# Nanobody designs against a Caulobacteraceae VRR-NUC domain-containing protein

Target: MGRAENIVTRSVEAGLSLVYGQRAVVVRVQAGSFSVGNRFIRGAEAGTADLIGVVDGIPVAIEVKTRTGRQTDTQREWAERWTDAGGLYVLARSATEALEAIAHAADRRRV

Starting nanobody, numbered sequentially: QVQLVESGGGLVQPGRSLRLSCAASGYDFDLFAMAWYRQAPGKQRELVASITEDGSTKYADSVKGRFTISRDNGKNTVYLQMNSLKPEDTAVYYCNVLYTRYWGQGTQVTVSS

In silico complex, binder last:
């Protein structure tokens, strides 16, 4: 995750904390693989969202992008699996975009 | 603790101008979009204008060309410049952190001949 995406991720986390407090439980996800000494460690599968958790009872996965960043094919495939399982997938370029998506999903679920 | 304090409302004649201010505190103002909503008696609250963290704006069709939303991140303040006011602009105007539960108390704008 690049420096600009880290800034967006922190702002999304700040927004969730401000609005939902203890009603939001999310974790950052490290995708990919890396080495520690002579051991090979696998992270989450490619395409996994940057933040995953539950927000006000809604299972949420949030993929963070810069203003011009685009979803990769593996991210798109992962998003479809998450959505098919009943979760909310959010592509967010700001705290506001993440909050918008969650608010809209909450409204739809009240039907 | 988030606080939003609106000011600048009042009674004005049609065709006049008002400038509303919303002073914000208790959160990192720079990270959130801000909005002005209004609610006329007997009507649902409606979005008037919004401004993103980086300054992009949106307006309701009924106010385009007459109203201008702006923000000053150095003063943690959002503004609504309302020109060419009409009687149908009469409402309580609310400041809001967009897509959140944080609202100001509202300021009354009355446009009457």

All structures and effects on binding here are computed predictions, not measurements.

## L31R/Y99F/Y102W

For L31R/Y99F/Y102W, predicted binding is lower than for the starting design, which stays in place. In that design, the binder's CDR1 Leu31 rests against target Ser11. In CDR3, Tyr99 lies over target Thr96, Leu99 and Glu100, hydrogen-bonding to the last, while Tyr102 contacts target Leu18 and hydrogen-bonds to its backbone. The variant has no reliable pose, so the loss cannot be traced to one edit.

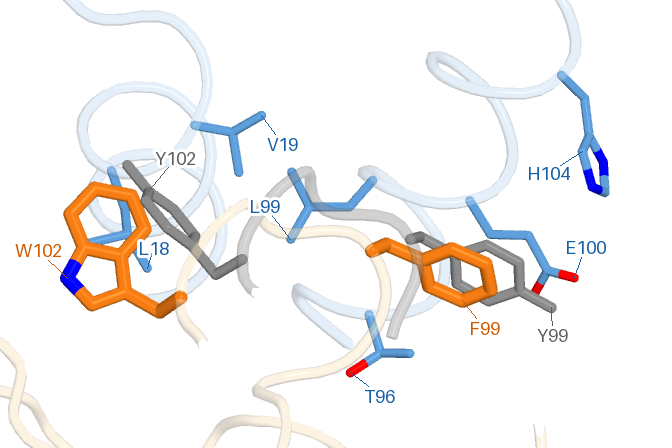
Y99F and Y102W near target Leu18, Val19, Thr96, Leu99 and Glu100, with old side chains gray, new ones orange and target residues blue. Each close-up shows one of several predicted models, with close polar atoms joined by dashes; some don't hold up in repeat predictions, and the text doesn't count them.

## F32L

The F32L variant is dropped, with weaker predicted binding. The binder's Phe32, in CDR1, covers target Gly15, Leu18 and Leu99, a nonpolar patch spanning two helices. Leucine is also hydrophobic but smaller. Its placement is uncertain here, leaving no new contacts to explain the decline.

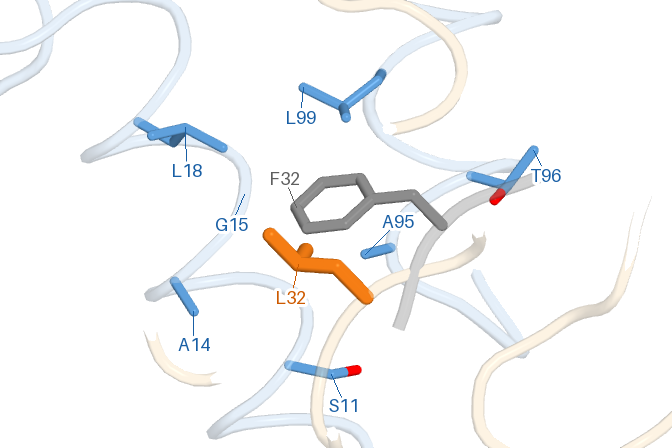
F32L beside target Gly15, Leu18 and Leu99.

## A33H/T100V/Y102A

According to the prediction, A33H/T100V/Y102A binds far worse than the starting design. The binder's Ala33 normally sits against target Thr96 and makes a backbone hydrogen bond to it, while CDR3 Thr100 touches target Val19. No dependable pose emerges. Crowding by histidine or loss of the Tyr102 ring from target Leu18 could each contribute.

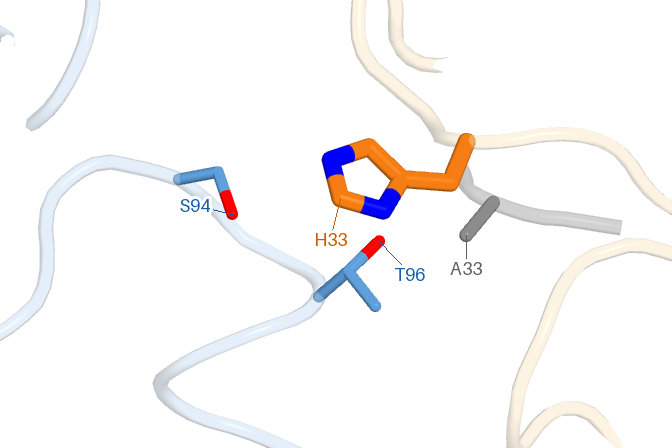
A33H beside target Ser94 and Thr96.

## Y99F/R101S/Y102F

Y99F/R101S/Y102F is expected to improve binding and becomes the best design so far. The binder's Phe99 keeps the packing on target Thr96, Leu99 and Glu100 without the hydrogen bond. Phe102 gives up its predecessor's hydrogen bond but touches both target Leu18 and Val19, and framework Val2 now reaches Leu18 too.

The binder's Arg101 hydrogen-bonded to the backbone of target Val19 but lay near the similarly charged target Arg23. Ser101 makes no lasting contact. Better nonpolar packing and less repulsion may outweigh the lost bonds, though the edits are not separated.

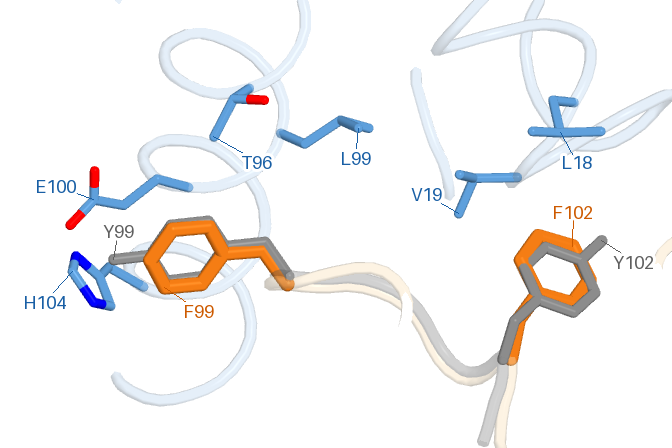
Y99F and Y102F with target Leu18, Val19, Thr96, Leu99 and Glu100.

## T100S/F102Y

The model says T100S/F102Y leaves binding about the same, so neither edit is kept. The binder's Ser100 still touches target Val19, and Tyr102 trades its Val19 contact for the backbone hydrogen bond to target Leu18. Binder Phe99 gains target Ala103, while Val2 leaves target Leu18 and Leu31 leaves target Ser11. These shifts appear to cancel.

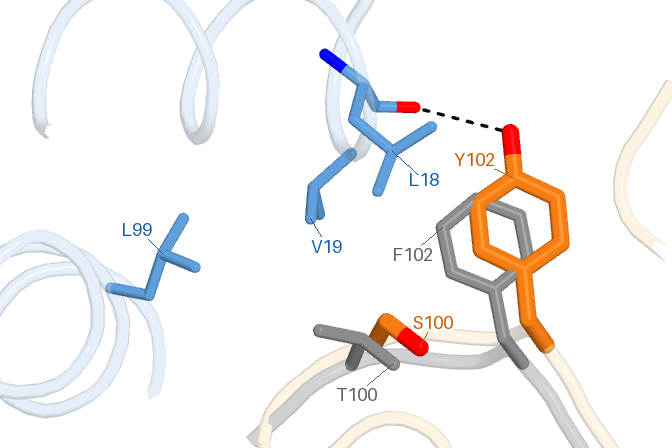
T100S and F102Y near target Leu18, Val19 and Leu99.

## F32H/E53L

For F32H/E53L, predicted binding is far below the best design so far, with no trustworthy pose. The binder's Glu53, in CDR2, hydrogen-bonds to both the side chain and backbone of target Thr96, which a leucine side chain cannot do. Histidine also brings polarity to the nonpolar patch under binder Phe32. Either could be costly.

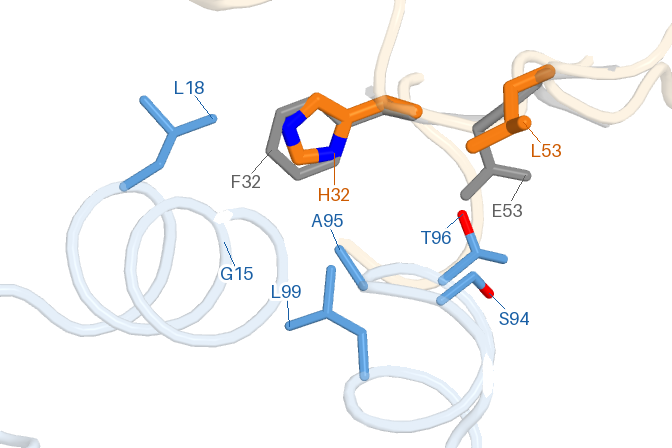
F32H/E53L overlaid on the earlier pose, with target Gly15, Leu18, Thr96 and Leu99.

## Y27L

The Y27L variant brings no real gain or loss in predicted binding and is not kept. Leucine contacts target Leu18 just as the binder's CDR1 Tyr27 does, suggesting that a nonpolar side chain suffices without a ring or hydroxyl.

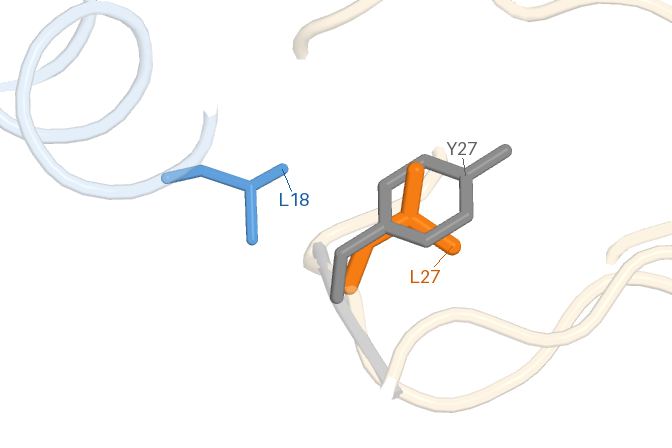
Y27L next to target Leu18.

## E53N/D54E/F99L

According to the prediction, E53N/D54E/F99L binds far worse than the best design so far, and its pose is unresolved. Asparagine is shorter than the binder's Glu53 and may not reach target Thr96, while leucine lacks the broad face of binder Phe99. CDR2 Asp54 forms a salt bridge with target Arg67 in the starting design but no longer has a stable contact, making D54E a less obvious cause.

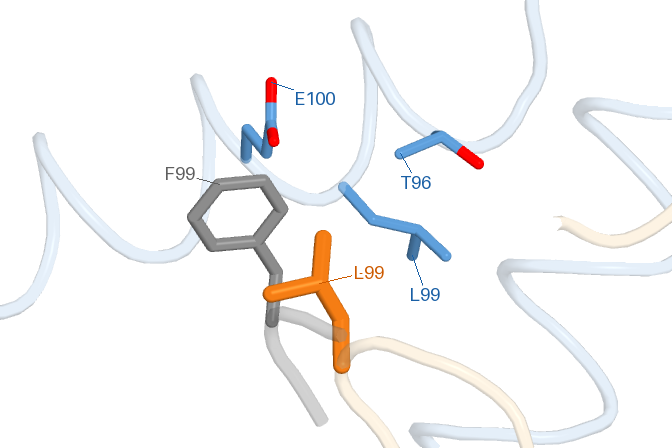
F99L against target Thr96, Leu99 and Glu100.

## F32M/T100V

F32M/T100V is expected to weaken binding greatly. Flexible methionine replaces the binder's ring over target Gly15, Leu18 and Leu99, and valine removes the hydroxyl from binder Thr100 beside target Val19. Both suit a nonpolar surface in principle, and without a credible pose the result remains unexplained.

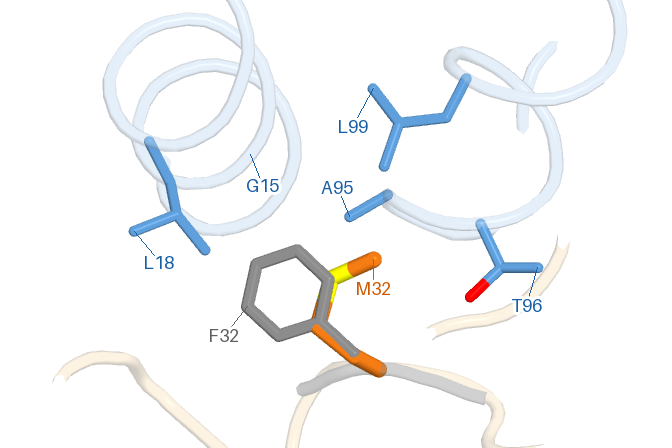
F32M overlaid on the earlier pose, near target Gly15, Leu18 and Leu99.

## A33Y

The model says A33Y weakens the interface, so alanine stays. The binder's Tyr33 preserves the packing and backbone hydrogen bond with target Thr96, but binder Glu53 loses its bond to the Thr96 side chain. The larger ring probably disturbs this neighboring polar contact.

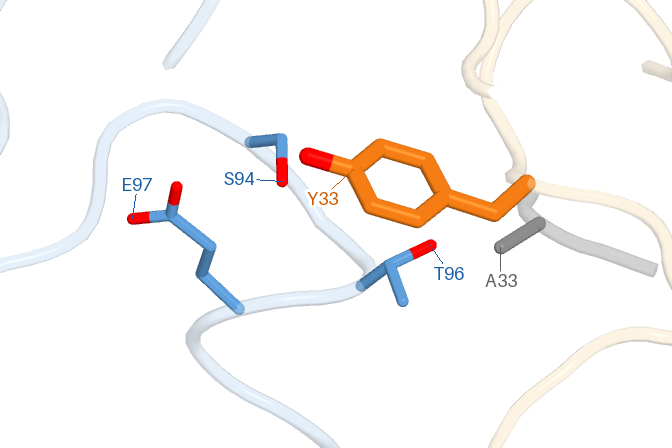
A33Y beside target Ser94, Thr96 and Glu97.

## G26S/Y27G/F99D

For G26S/Y27G/F99D, predicted binding is much lower, and the binder cannot be placed with confidence. Its Gly26 only grazes target Leu18, but Y27G removes a side chain that packs there. F99D swaps a ring for a negative charge near target Leu99 and Glu100, plausibly adding repulsion to lost packing.

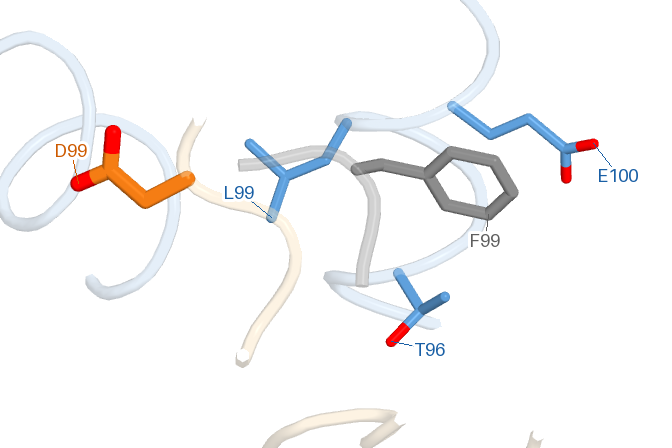
F99D overlaid on the earlier pose, with target Thr96, Leu99 and Glu100.

## F32W/E53F

The F32W/E53F variant is dropped, with far weaker predicted binding and no settled pose. Tryptophan may be too bulky for the space binder Phe32 occupies against target Gly15, Leu18 and Leu99. Phenylalanine cannot reproduce the hydrogen bonds from binder Glu53 to target Thr96.

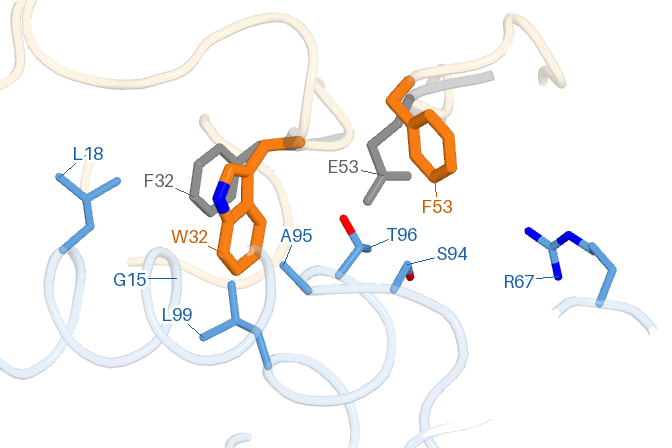
F32W/E53F overlaid on the earlier pose, near target Gly15, Leu18, Ser94, Thr96 and Leu99.

## Y27M/F99T

According to the prediction, Y27M/F99T binds much worse than the best design so far. The pose is uncertain. Since binder position 27 tolerates leucine against target Leu18, the likelier cause is the small threonine replacing binder Phe99 over target Thr96, Leu99 and Glu100, although methionine is not tested alone.

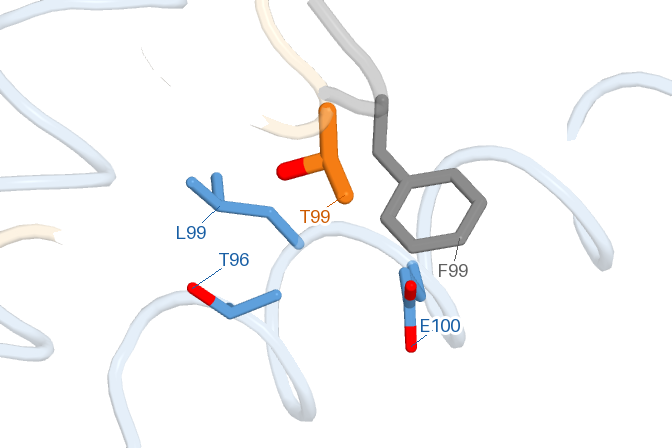
F99T facing target Thr96, Leu99 and Glu100.

## L31F/F32Y/F99L

L31F/F32Y/F99L is expected to weaken binding sharply, and it yields no convincing pose. It enlarges the binder's side chain at target Ser11, adds a hydroxyl near target Leu18 and removes the ring over target Leu99. Every design lacking an aromatic at binder position 99 has fared much worse, though always with other edits present.

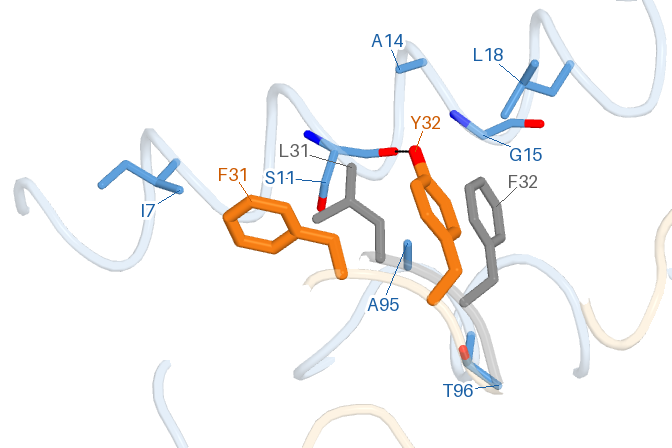
L31F and F32Y near target Ser11, Gly15 and Leu18.

## L31T/F32L

The model says L31T/F32L strengthens the interface, making it the best design so far. The binder's Thr31 keeps the contact with target Ser11, a small polar partner. Leu32 only brushes target Leu18, Ala95, Thr96 and Leu99, so the contacts do not explain the gain. F32L alone was unfavorable in the starting design, suggesting that its effect depends on Thr31, the CDR3 edits or both.

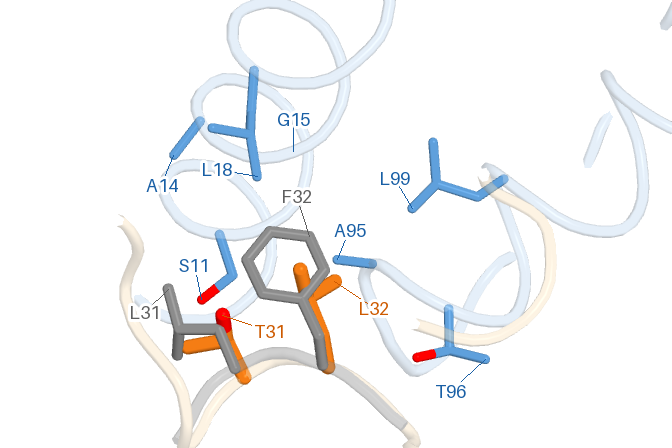
L31T/F32L with target Ser11, Leu18, Ala95, Thr96 and Leu99.

## L98P

For L98P, predicted binding is higher, and the edit is carried forward. Neither leucine nor proline at this CDR3 position holds a contact with the target. However, binder Phe99 extends to target Ala103, and binder Glu53 regains a hydrogen bond to the backbone of target Thr96. Proline restricts the backbone and may hold the loop in a better shape.

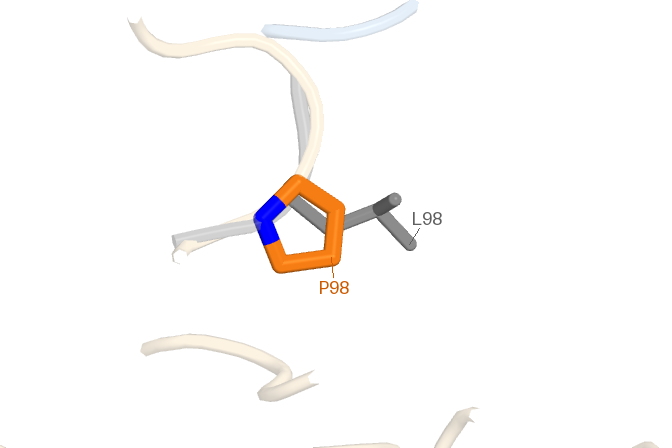
L98P, with no target residue close enough to be drawn.

## L32F

The L32F variant is dropped, as its predicted binding is weaker. The binder's Leu32 now packs against target Ala95. Restoring phenylalanine recovers the contacts with target Gly15, Leu18 and Leu99, but binder Glu53 loses its bond to the backbone of target Thr96. In this setting, the smaller residue may let the binder seat better around Thr96.

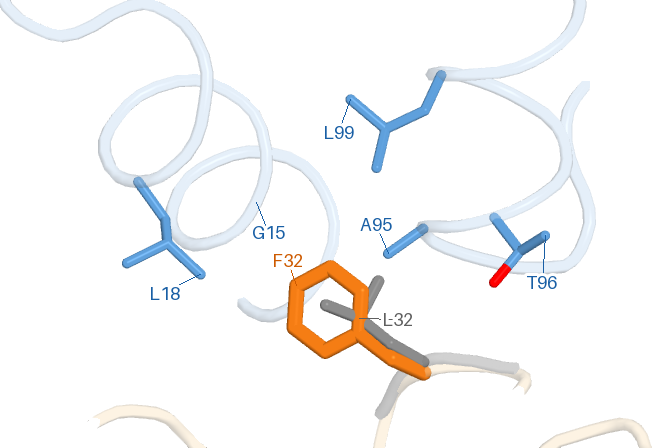
L32F among target Gly15, Leu18, Ala95, Thr96 and Leu99.

## L32D

According to the prediction, L32D binds far worse than the best design so far and has no reliable pose. Aspartate replaces the binder's nonpolar contact with target Ala95, and burying a charge there is probably unfavorable.

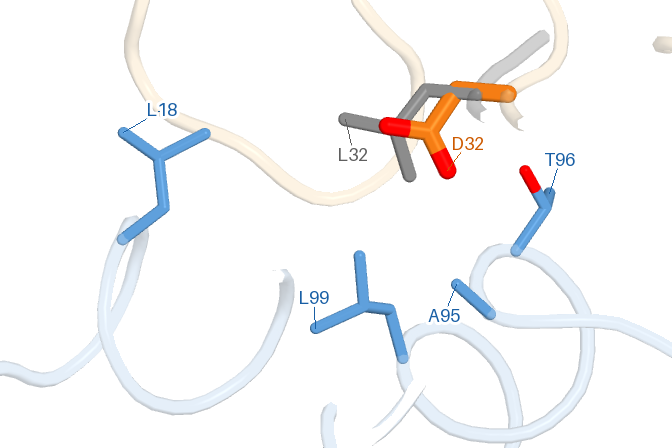
L32D overlaid on the earlier pose, near target Leu18, Ala95, Thr96 and Leu99.

## Final design

The best design overall carries L31T/F32L/L98P/Y99F/R101S/Y102F. It is predicted to bind far better than the start, with a confidently modelled interface.

Final sequence: QVQLVESGGGLVQPGRSLRLSCAASGYDFDTLAMAWYRQAPGKQRELVASITEDGSTKYADSVKGRFTISRDNGKNTVYLQMNSLKPEDTAVYYCNVPFTSFWGQGTQVTVSS

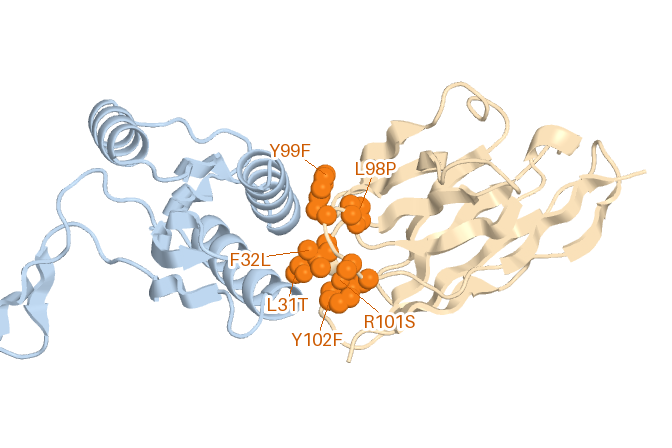
The final complex, with the target pale blue, the binder pale orange and side chains that differ from the start as orange spheres.

## What this target wants from a binder

The predictions favor nonpolar cover of two helical patches. Target Leu18 is met by binder Val2, Tyr27 and Phe102, and target Val19 by binder Thr100 and Phe102. Leucine serves equally at binder position 27, and Ser100 with Tyr102 is tolerated. Target Thr96, Leu99, Glu100 and Ala103 appear to want an aromatic ring at binder position 99, supported by the noncontacting Pro98.

They also favor a hydrogen-bonding anchor, with binder Glu53 engaging target Ser94 and Thr96 and a small Ala33 bonding to Thr96 through its backbone. Nearby, binder Thr31 meets target Ser11, and Leu32 suits target Ala95 once the other retained edits are present.

The predictions argue against a charge like aspartate at binder position 32 and against bulk at 33. On weaker evidence from combined edits, they also discourage losing the ring at 99, replacing Glu53, or keeping a positive charge at 101 near target Arg23.